# Mutating a minibinder against 16 kDa phloem protein 1

The surface this binder covers is a patch of beta strands, where hydrophobic side chains lie among charged and polar ones. It belongs to 16 kDa phloem protein 1 from Brassicaceae, and the binder is a helical miniprotein of 94 residues. All structures and binding changes here come from computer predictions, not lab measurements.

Target sequence, possibly one domain of the protein: MAVGILEVSLISGKGLKRSDFLGKIDPYVEIQYKGQTRKSSVAKEDGGRNPTWNDKLKWRAEFPGSGADYKLIVKVMDHDTFSSDDFIGEATVHVKELLEMGVEKGTAELRPTKYNIVDSDLSFVGELLIGVSYSLLQDRGMDGEQFGGWKHSQVD

Starting binder: SKKKKLIKLMKKALKILKKEGKGNKKVEKVEKKLEKLIKKYEKSEDDNDIELLDEIEEVMDEADMVALNYMGDNPELLLIIQEILDIIKEMKNQ

In silico complex, binder last:
């Protein structure tokens, strides 16, 4: 089992809209990885249709991890000060091969790529520019035999 | 015992959060939650209280978030959090 840092670079959005709504939006992004959610800043400039965030969101990532799916669930939300935030749309980014390469090589990345955002009716509601990287922190594939079964295995 | 080890690791994580997170309100909120949880677990008669272990996991997720996104990716803290979660996984499988 390896432990590393999975980092999402949330760069920008383009053409973001709520279906059947022509007003200004205050978009932010909620990204979930294996039950853990991180949120970007809220973009308020330019009516929210073409936000620039340049946010980095990070997870401690195991490989192999729990379950079979290695995906980022990326949800675009419209922040509202006076009511519940509204869902704009979502995309999925698959990262299994990134993690496999990252554990093998120590680092790996998916260059910034455009991802289409679809709403609950599967209508296109814009796109996001997202990069993803992985950095190996520790490879724990050894269960004590190579690293000191006779010296000082340590947790103190 | 696994409980004693878990408490020791939680206290070590708390020390790092206090040292590295000084002045950050989001980190300090996690510190307060962890401190209360350590005291609660120390007093518990059931080492394998599933609800309490679930609370520890939840606070560890919050600690992950602040460590990675507000504290500069402290490797020692991240590895301590991983060890805590590994121990909890073992305790839940007993």
């Amino acid at each position: 089992m390896a432990v590393g840092i999975l980092e999402v670079s949330l760069i920008s959005g383009k053409g973001l809209k709520r279906s059947d709504f022509l007003g200004k939006i205050d978009p932010y992004v909620e990204i979930q990885y294996k039950g853990q959610t991180r949120k970007s800043s809220v973009a308020k400039e330019d009516g929210g249709r073409n936000p620039t965030w340049n946010d980095k969101l990070k997870w401690r990532a195991e490989f192999p991890g729990s379950g079979a799916d290695y995906k980022l669930i990326v949800k675009v939300m419209d922040h509202d000060t006076f009511s519940s935030d509204d869902f704009i749309g979502e995309a999925t980014v698959h990262v299994k091969e990134l993690l496999e390469m990252g554990v093998e090589k120590g680092t790996a990345e998916l260059r910034p790529t455009k991802y289409n955002i679809v709403d609950s009716d599967l209508s296109f509601v814009g796109e996001l520019l997202i990069g993803v990287s992985y950095s190996l922190l520790q490879d724990r594939g050894m269960d004590g035999e190579q690293f000191g079964g006779w010296k000082h295995s340590q947790v103190d | 015992s696994k409980k004693k080890k878990l408490i020791k690791l939680m206290k070590k994580a708390l020390k790092i959060l206090k040292k590295e997170g000084k002045g950050n309100k989001k980190v300090e909120k996690v510190e307060k939650k962890l401190e209360k949880l350590i005291k609660k677990y120390e007093k518990s008669e059931d080492d394998n209280d599933i609800e309490l272990l679930d609370e520890i996991e939840e606070v560890m997720d919050e600690a992950d978030m602040v460590a990675l996104n507000y504290m500069g990716d402290n490797p020692e803290l991240l590895l301590i959090i991983q060890e805590i979660l590994d121990i909890i996984k073992e305790m839940k499988n007993q």

The binder meets the strands mainly through helix 3, helix 4 and the loop between them, while helix 1 starts out touching the target's tail at V155 and D156. Each trial mutates the best design so far, the incumbent, and is compared with it. Mutations always refer to the binder.

## Trial 1: P75E

What happens when a proline in helix 4 becomes glutamate?

Prediction: Computed binding goes up sharply, and P75E enters the incumbent. The new side chain packs against target L137, as the proline did, and binder L78 gains a contact with target R60. Glutamate forms no salt bridge, so the gain may come from helix 4 settling differently once the rigid proline is gone.

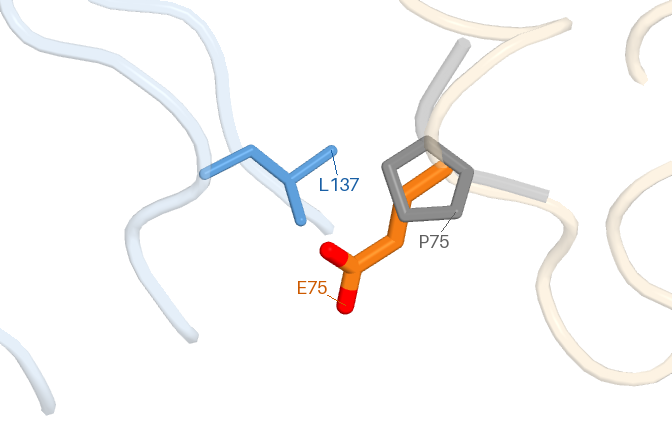
P75E beside target L137, with the old side chain in gray, the new one in orange and target residues in blue. Each close-up shows one of several predicted models, with close polar atoms joined by dashes; only those that persist from model to model count as bonds in the text.

## Trial 2: L68I+L79M

How does the design take hydrophobic swaps in helices 3 and 4?

Prediction: Computed binding goes down steeply, and the binder has no reliable placement. In the incumbent, L68 lies against target I5, K58 and W59, and L79 against target V3 and Q138. Both replacements stay hydrophobic, which suggests that shape matters, though either could be responsible.

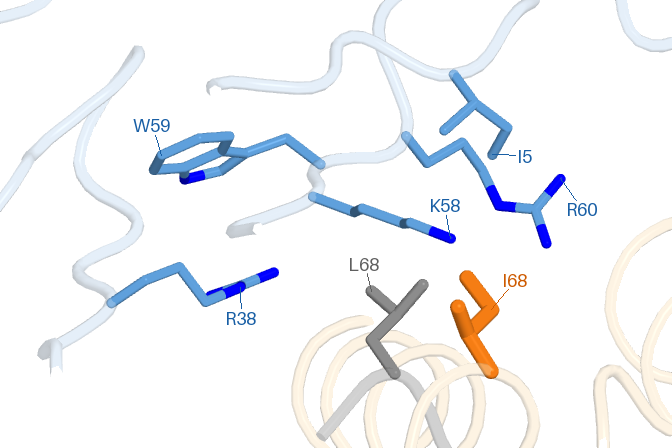
L68I with target I5, R38, K58, W59 and R60.

## Trial 3: L78F+E83K

What do an aromatic ring and a charge reversal do in helix 4?

Prediction: There is a large drop in computed binding, with no dependable model of the complex. Binder L78 normally nestles against target I5, R60 and L137, while E83 has no consistent partner in the incumbent. A ring could crowd that space, but the charge change may also contribute.

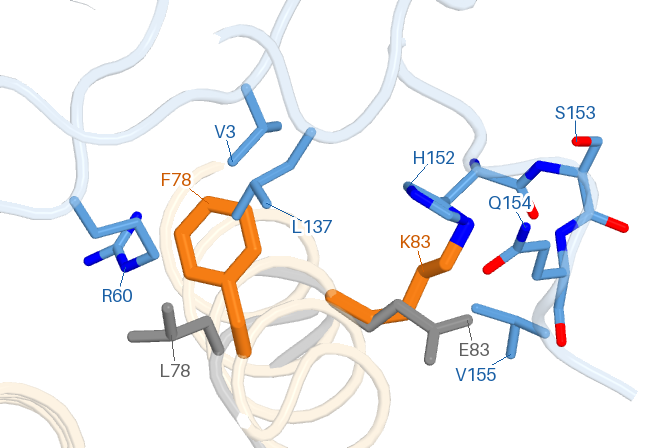
L78F+E83K laid onto the earlier pose, near target V3, R60, L137 and H152 to V155.

## Trial 4: D86R

What if an aspartate farther along helix 4 turns positive?

Prediction: Computed binding goes down a long way, and the binder's position becomes uncertain. D86 sits between opposite charges on the target, close to E62 and salt-bridged to R140. Arginine might suit E62, but it gives up the bridge and could be repelled by R140.

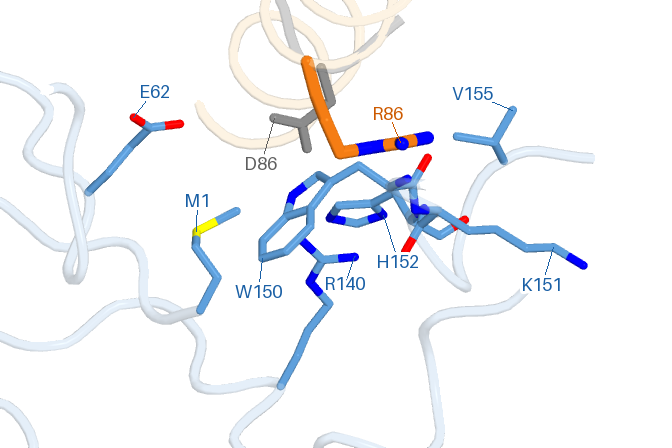
D86R laid onto the earlier pose, with target M1, E62, R140 and nearby tail residues.

## Trial 5: M65Q+I81T

How do polar replacements fare in helices 3 and 4?

Prediction: Computed binding goes up, and both mutations join P75E in the incumbent. Q65 rests against target R38, as methionine did. T81 packs against target R60, which isoleucine only grazed. Polar side chains plausibly make better neighbors for these arginines, but neither mutation can be credited alone.

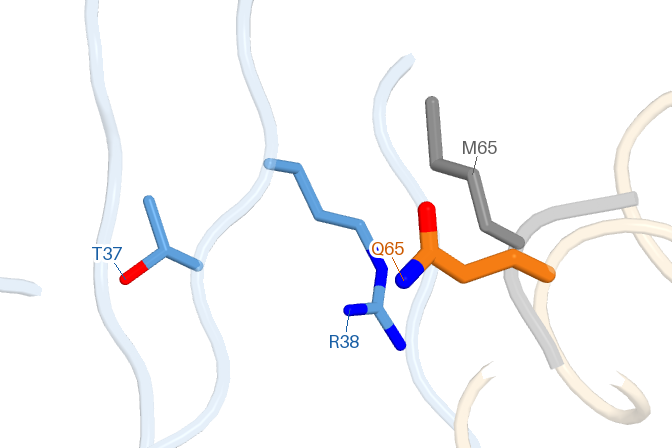
M65Q beside target T37 and R38.

## Trial 6: M60L+D86R

What comes of pairing the arginine with a leucine in helix 3?

Prediction: The pair sends computed binding far down. Binder position 60 has no lasting target contact as methionine or leucine. R86 loses the aspartate's bridge to target R140 and finds no partner of its own. Binder T81 gains a hydrogen bond to target R60, evidently without making up the difference.

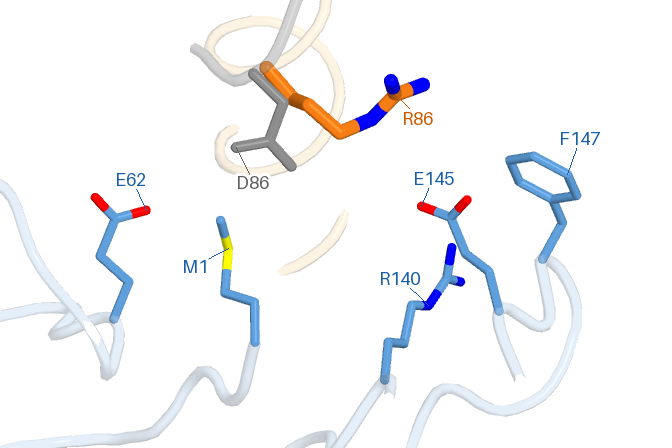
D86R with target M1, E62, R140, E145 and F147.

## Trial 7: D86R

How does the arginine do by itself in the updated incumbent?

Prediction: Computed binding again goes down heavily. The bridge to target R140 disappears and the binder shifts: its L79 reaches target F147, and its Q82 trades packing against target M1 for E62. R86 makes no stable contact, even with the negative E62 available. Here D86R alone is enough to cause the loss.

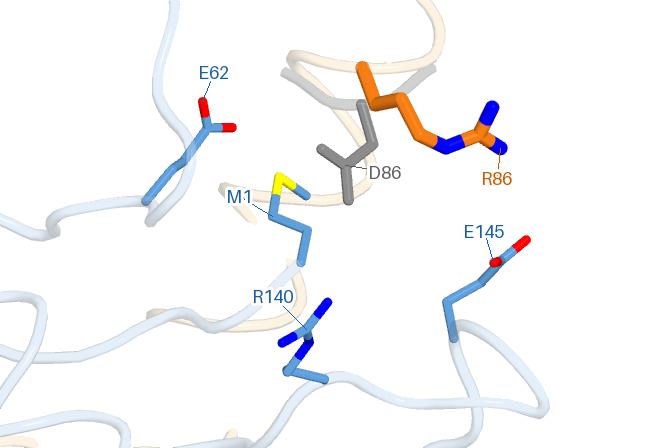
D86R with target M1, E62, R140 and E145.

## Trial 8: D64E

What does lengthening an acidic side chain in helix 3 do?

Prediction: Down goes computed binding, by a wide margin. D64 packs against target R60 and forms a salt bridge with it. E64 keeps both and also bridges to target R38. However, binder D61 loses its contacts with target Q36 and R38, and binder L78 leaves R60. The longer acid appears to take over its neighbor's partner, so a new salt bridge need not be a net gain.

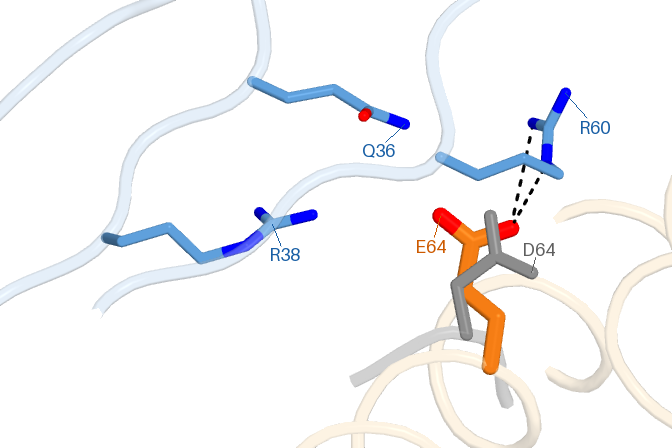
D64E among target Q36, R38 and R60.

## Trial 9: Q82T

What happens when a glutamine in helix 4 shrinks to threonine?

Prediction: Computed binding holds about level, and the incumbent stays. Q82 packs against target M1, V3 and R60 and hydrogen-bonds to R60 and E62. Threonine retains only the hydrogen bond to R60, and binder L79 also loses touch with target V3. Much of the glutamine's reach therefore seems dispensable.

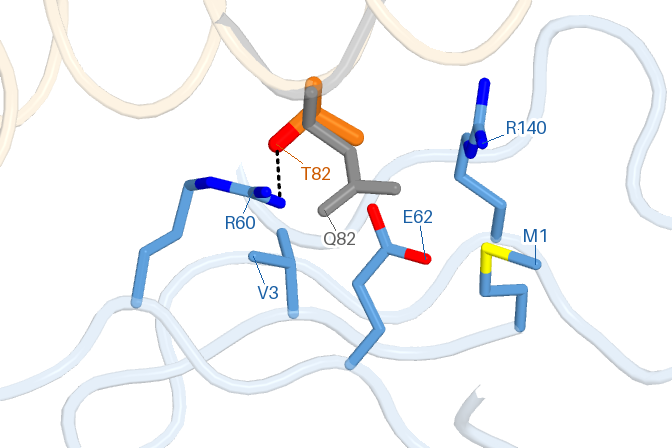
Q82T with target M1, V3, R60, E62 and R140.

## Trial 10: Q82T+D86R

How do these helix 4 mutations behave together?

Prediction: Computed binding is roughly unchanged, and neither is kept. T82 again hydrogen-bonds to target R60, binder L79 lets go of target V3, and R86 has no regular partner. Since D86R alone is costly, Q82T seems to offset it, in a way the contacts do not explain. The bridge to target R140 is apparently not needed in every setting.

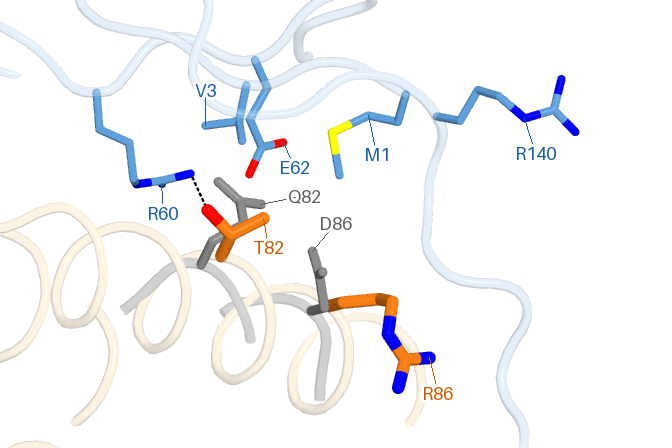
Q82T+D86R with target M1, V3, R60, E62 and R140.

## Trial 11: D86R+M91L

What if the arginine comes with a leucine near the end of helix 4?

Prediction: Computed binding goes down markedly. Neither methionine nor leucine at binder position 91 engages the target. The bridge to target R140 is gone and binder Q82 comes away from target M1, much as with D86R alone.

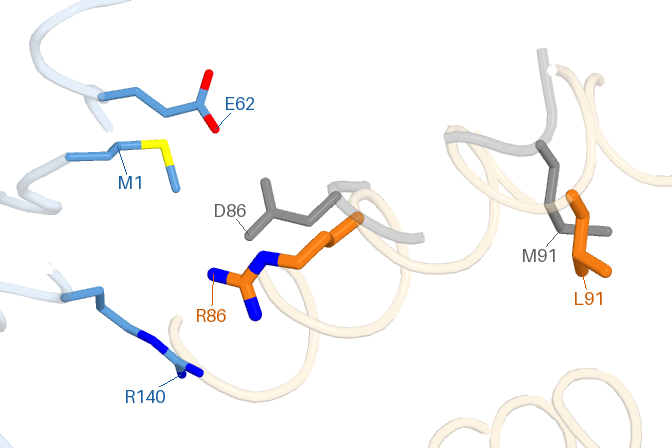
D86R+M91L with target M1, E62 and R140.

## Trial 12: E20D

Does shortening a glutamate in helix 1 matter?

Prediction: Computed binding hardly moves, so the incumbent remains. Neither side chain makes a persistent target contact, and the charge is the same, leaving little for the interface to respond to.

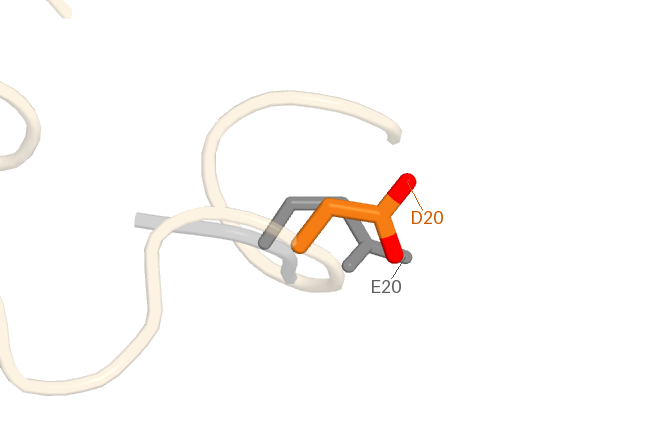
E20D, with no target residue close enough to be drawn.

## Trial 13: D61Q+D86W

What follows when aspartates in helices 3 and 4 become neutral?

Prediction: A steep fall in computed binding follows, without a trustworthy pose. In the incumbent, D61 touches target Q36 and pairs with R38, while D86 pairs with target R140. Neither replacement can form a salt bridge, and tryptophan adds considerable bulk. Their separate effects are unknown.

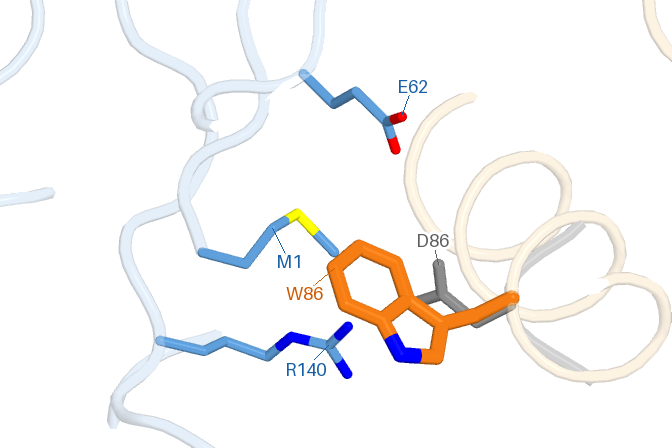
D86W laid onto the earlier pose, near target M1, E62 and R140.

## Trial 14: L68P

How does a proline fare in helix 3?

Prediction: Computed binding goes down substantially. P68 touches target R38 instead of the leucine's I5, K58 and W59, and the binder moves. Its D61 swaps target Q36 and R38 for a bridge to R60, its D64 stops packing against R60 and makes a backbone hydrogen bond with R38, and its Q65 meets Q36. Proline probably both leaves the leucine's space unfilled and strains the helix.

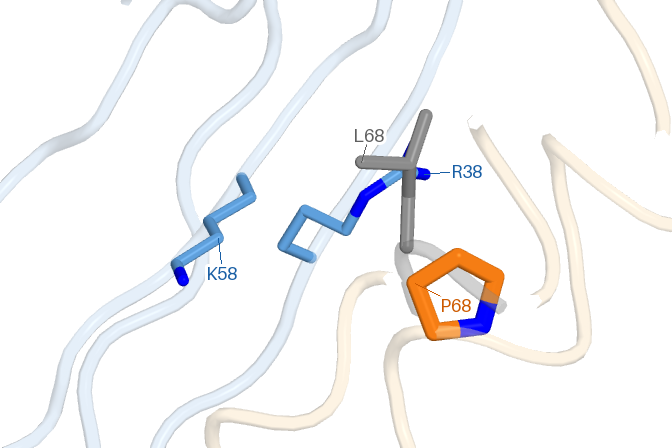
L68P near target R38 and K58, with the old binder laid onto the new pose.

## Trial 15: D61Y

What does a tyrosine do in place of this helix 3 aspartate?

Prediction: It takes computed binding well down. The contact with target Q36 and the bridge to R38 vanish, and Y61 only brushes target R60 and E62. As the pose changes, binder D73, L78 and L79 lose their packing against target I5, R60 and V3, respectively. The small acid seems to help hold the whole binder in register.

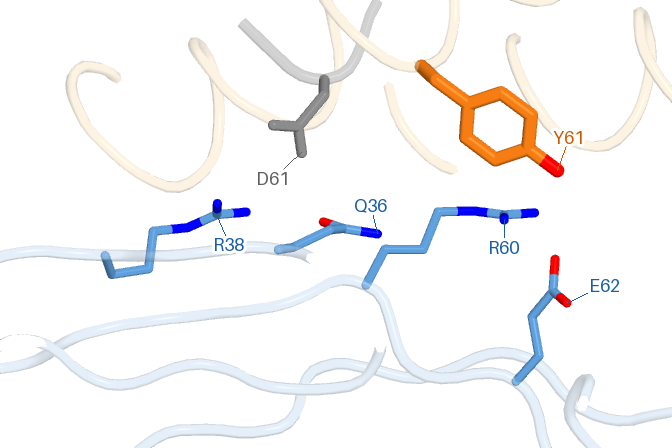
D61Y with target Q36, R38, R60 and E62.

## Trial 16: L68F+L79E

What if one leucine turns aromatic and another acidic?

Prediction: Computed binding goes down drastically, and no convincing arrangement emerges. Phenylalanine brings a broad ring to the leucine's place against target I5, K58 and W59. Glutamate puts a charge where L79 covered target V3 and Q138. Either could disturb the fit.

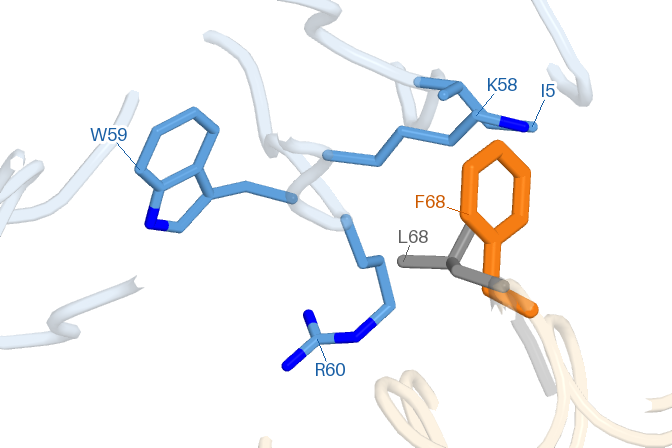
L68F laid onto the earlier pose, with target I5, K58, W59 and R60.

## Trial 17: L68F

What does the phenylalanine do on its own?

Prediction: Computed binding goes far down, again with no settled pose. L68F thus suffices for a large loss, leaving the effect of L79E unknown. Together with the isoleucine and proline variants, this suggests that the surface at target I5, K58 and W59 suits leucine's particular shape.

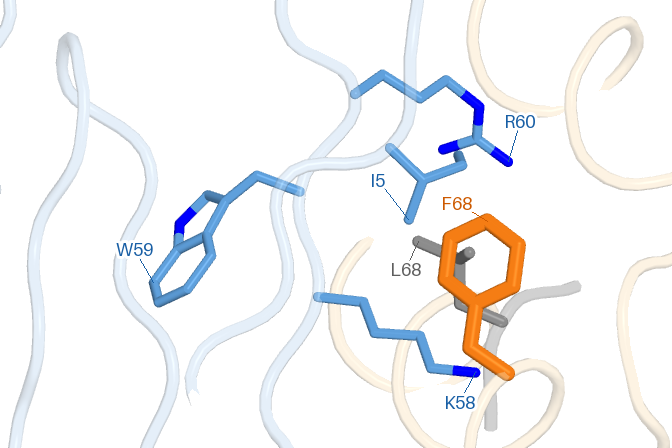
L68F with target I5, K58, W59 and R60.

## Trial 18: L78E

How does an acid fare in place of this helix 4 leucine?

Prediction: The fall in computed binding is large, and the binder cannot be placed with confidence. Glutamate could in principle pair with target R60, but L78 also covers the hydrophobic I5 and L137. Burying a charge there is likely costly. With the earlier phenylalanine variant, this points to a nonpolar side chain of moderate size.

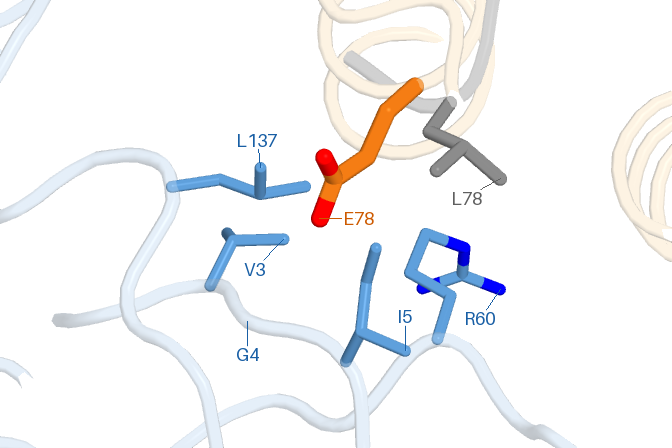
L78E laid onto the earlier pose, with target V3, G4, I5, R60 and L137.

## What this target wants from a binder

The best design is M65Q+P75E+I81T. Its computed binding is far above that of the start, and its interface is predicted with confidence.

Final binder: SKKKKLIKLMKKALKILKKEGKGNKKVEKVEKKLEKLIKKYEKSEDDNDIELLDEIEEVMDEADQVALNYMGDNEELLLITQEILDIIKEMKNQ

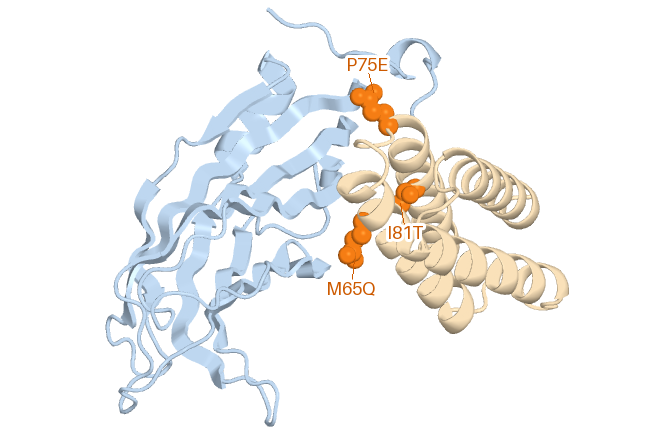
The final complex, with the target in pale blue, the binder in pale orange and the mutated side chains as orange spheres.

The predictions favor a hydrophobic center made of binder L68 and L78, which share target I5 and extend to K58, W59, R60 and L137. Binder L79 covers target V3 and Q138 alongside them, though it is never changed alone.

Around that center, they favor short acids facing the target's positive charges: D61 for R38, D64 for R60 and D86 for R140. Binder D73 also pairs with target K58, but is untested. Glutamate is preferred over proline at binder position 75, and Q65 with T81 is favored as a pair beside target R38 and R60. Position 82 accepts glutamine or threonine, both of which hydrogen-bond to target R60.

The predictions argue against a ring or proline at binder position 68, an acid at 78, tyrosine at 61 and a longer acid at 64. Arginine at 86 is also best avoided: it is tolerated only alongside T82, and even then brings no computed gain.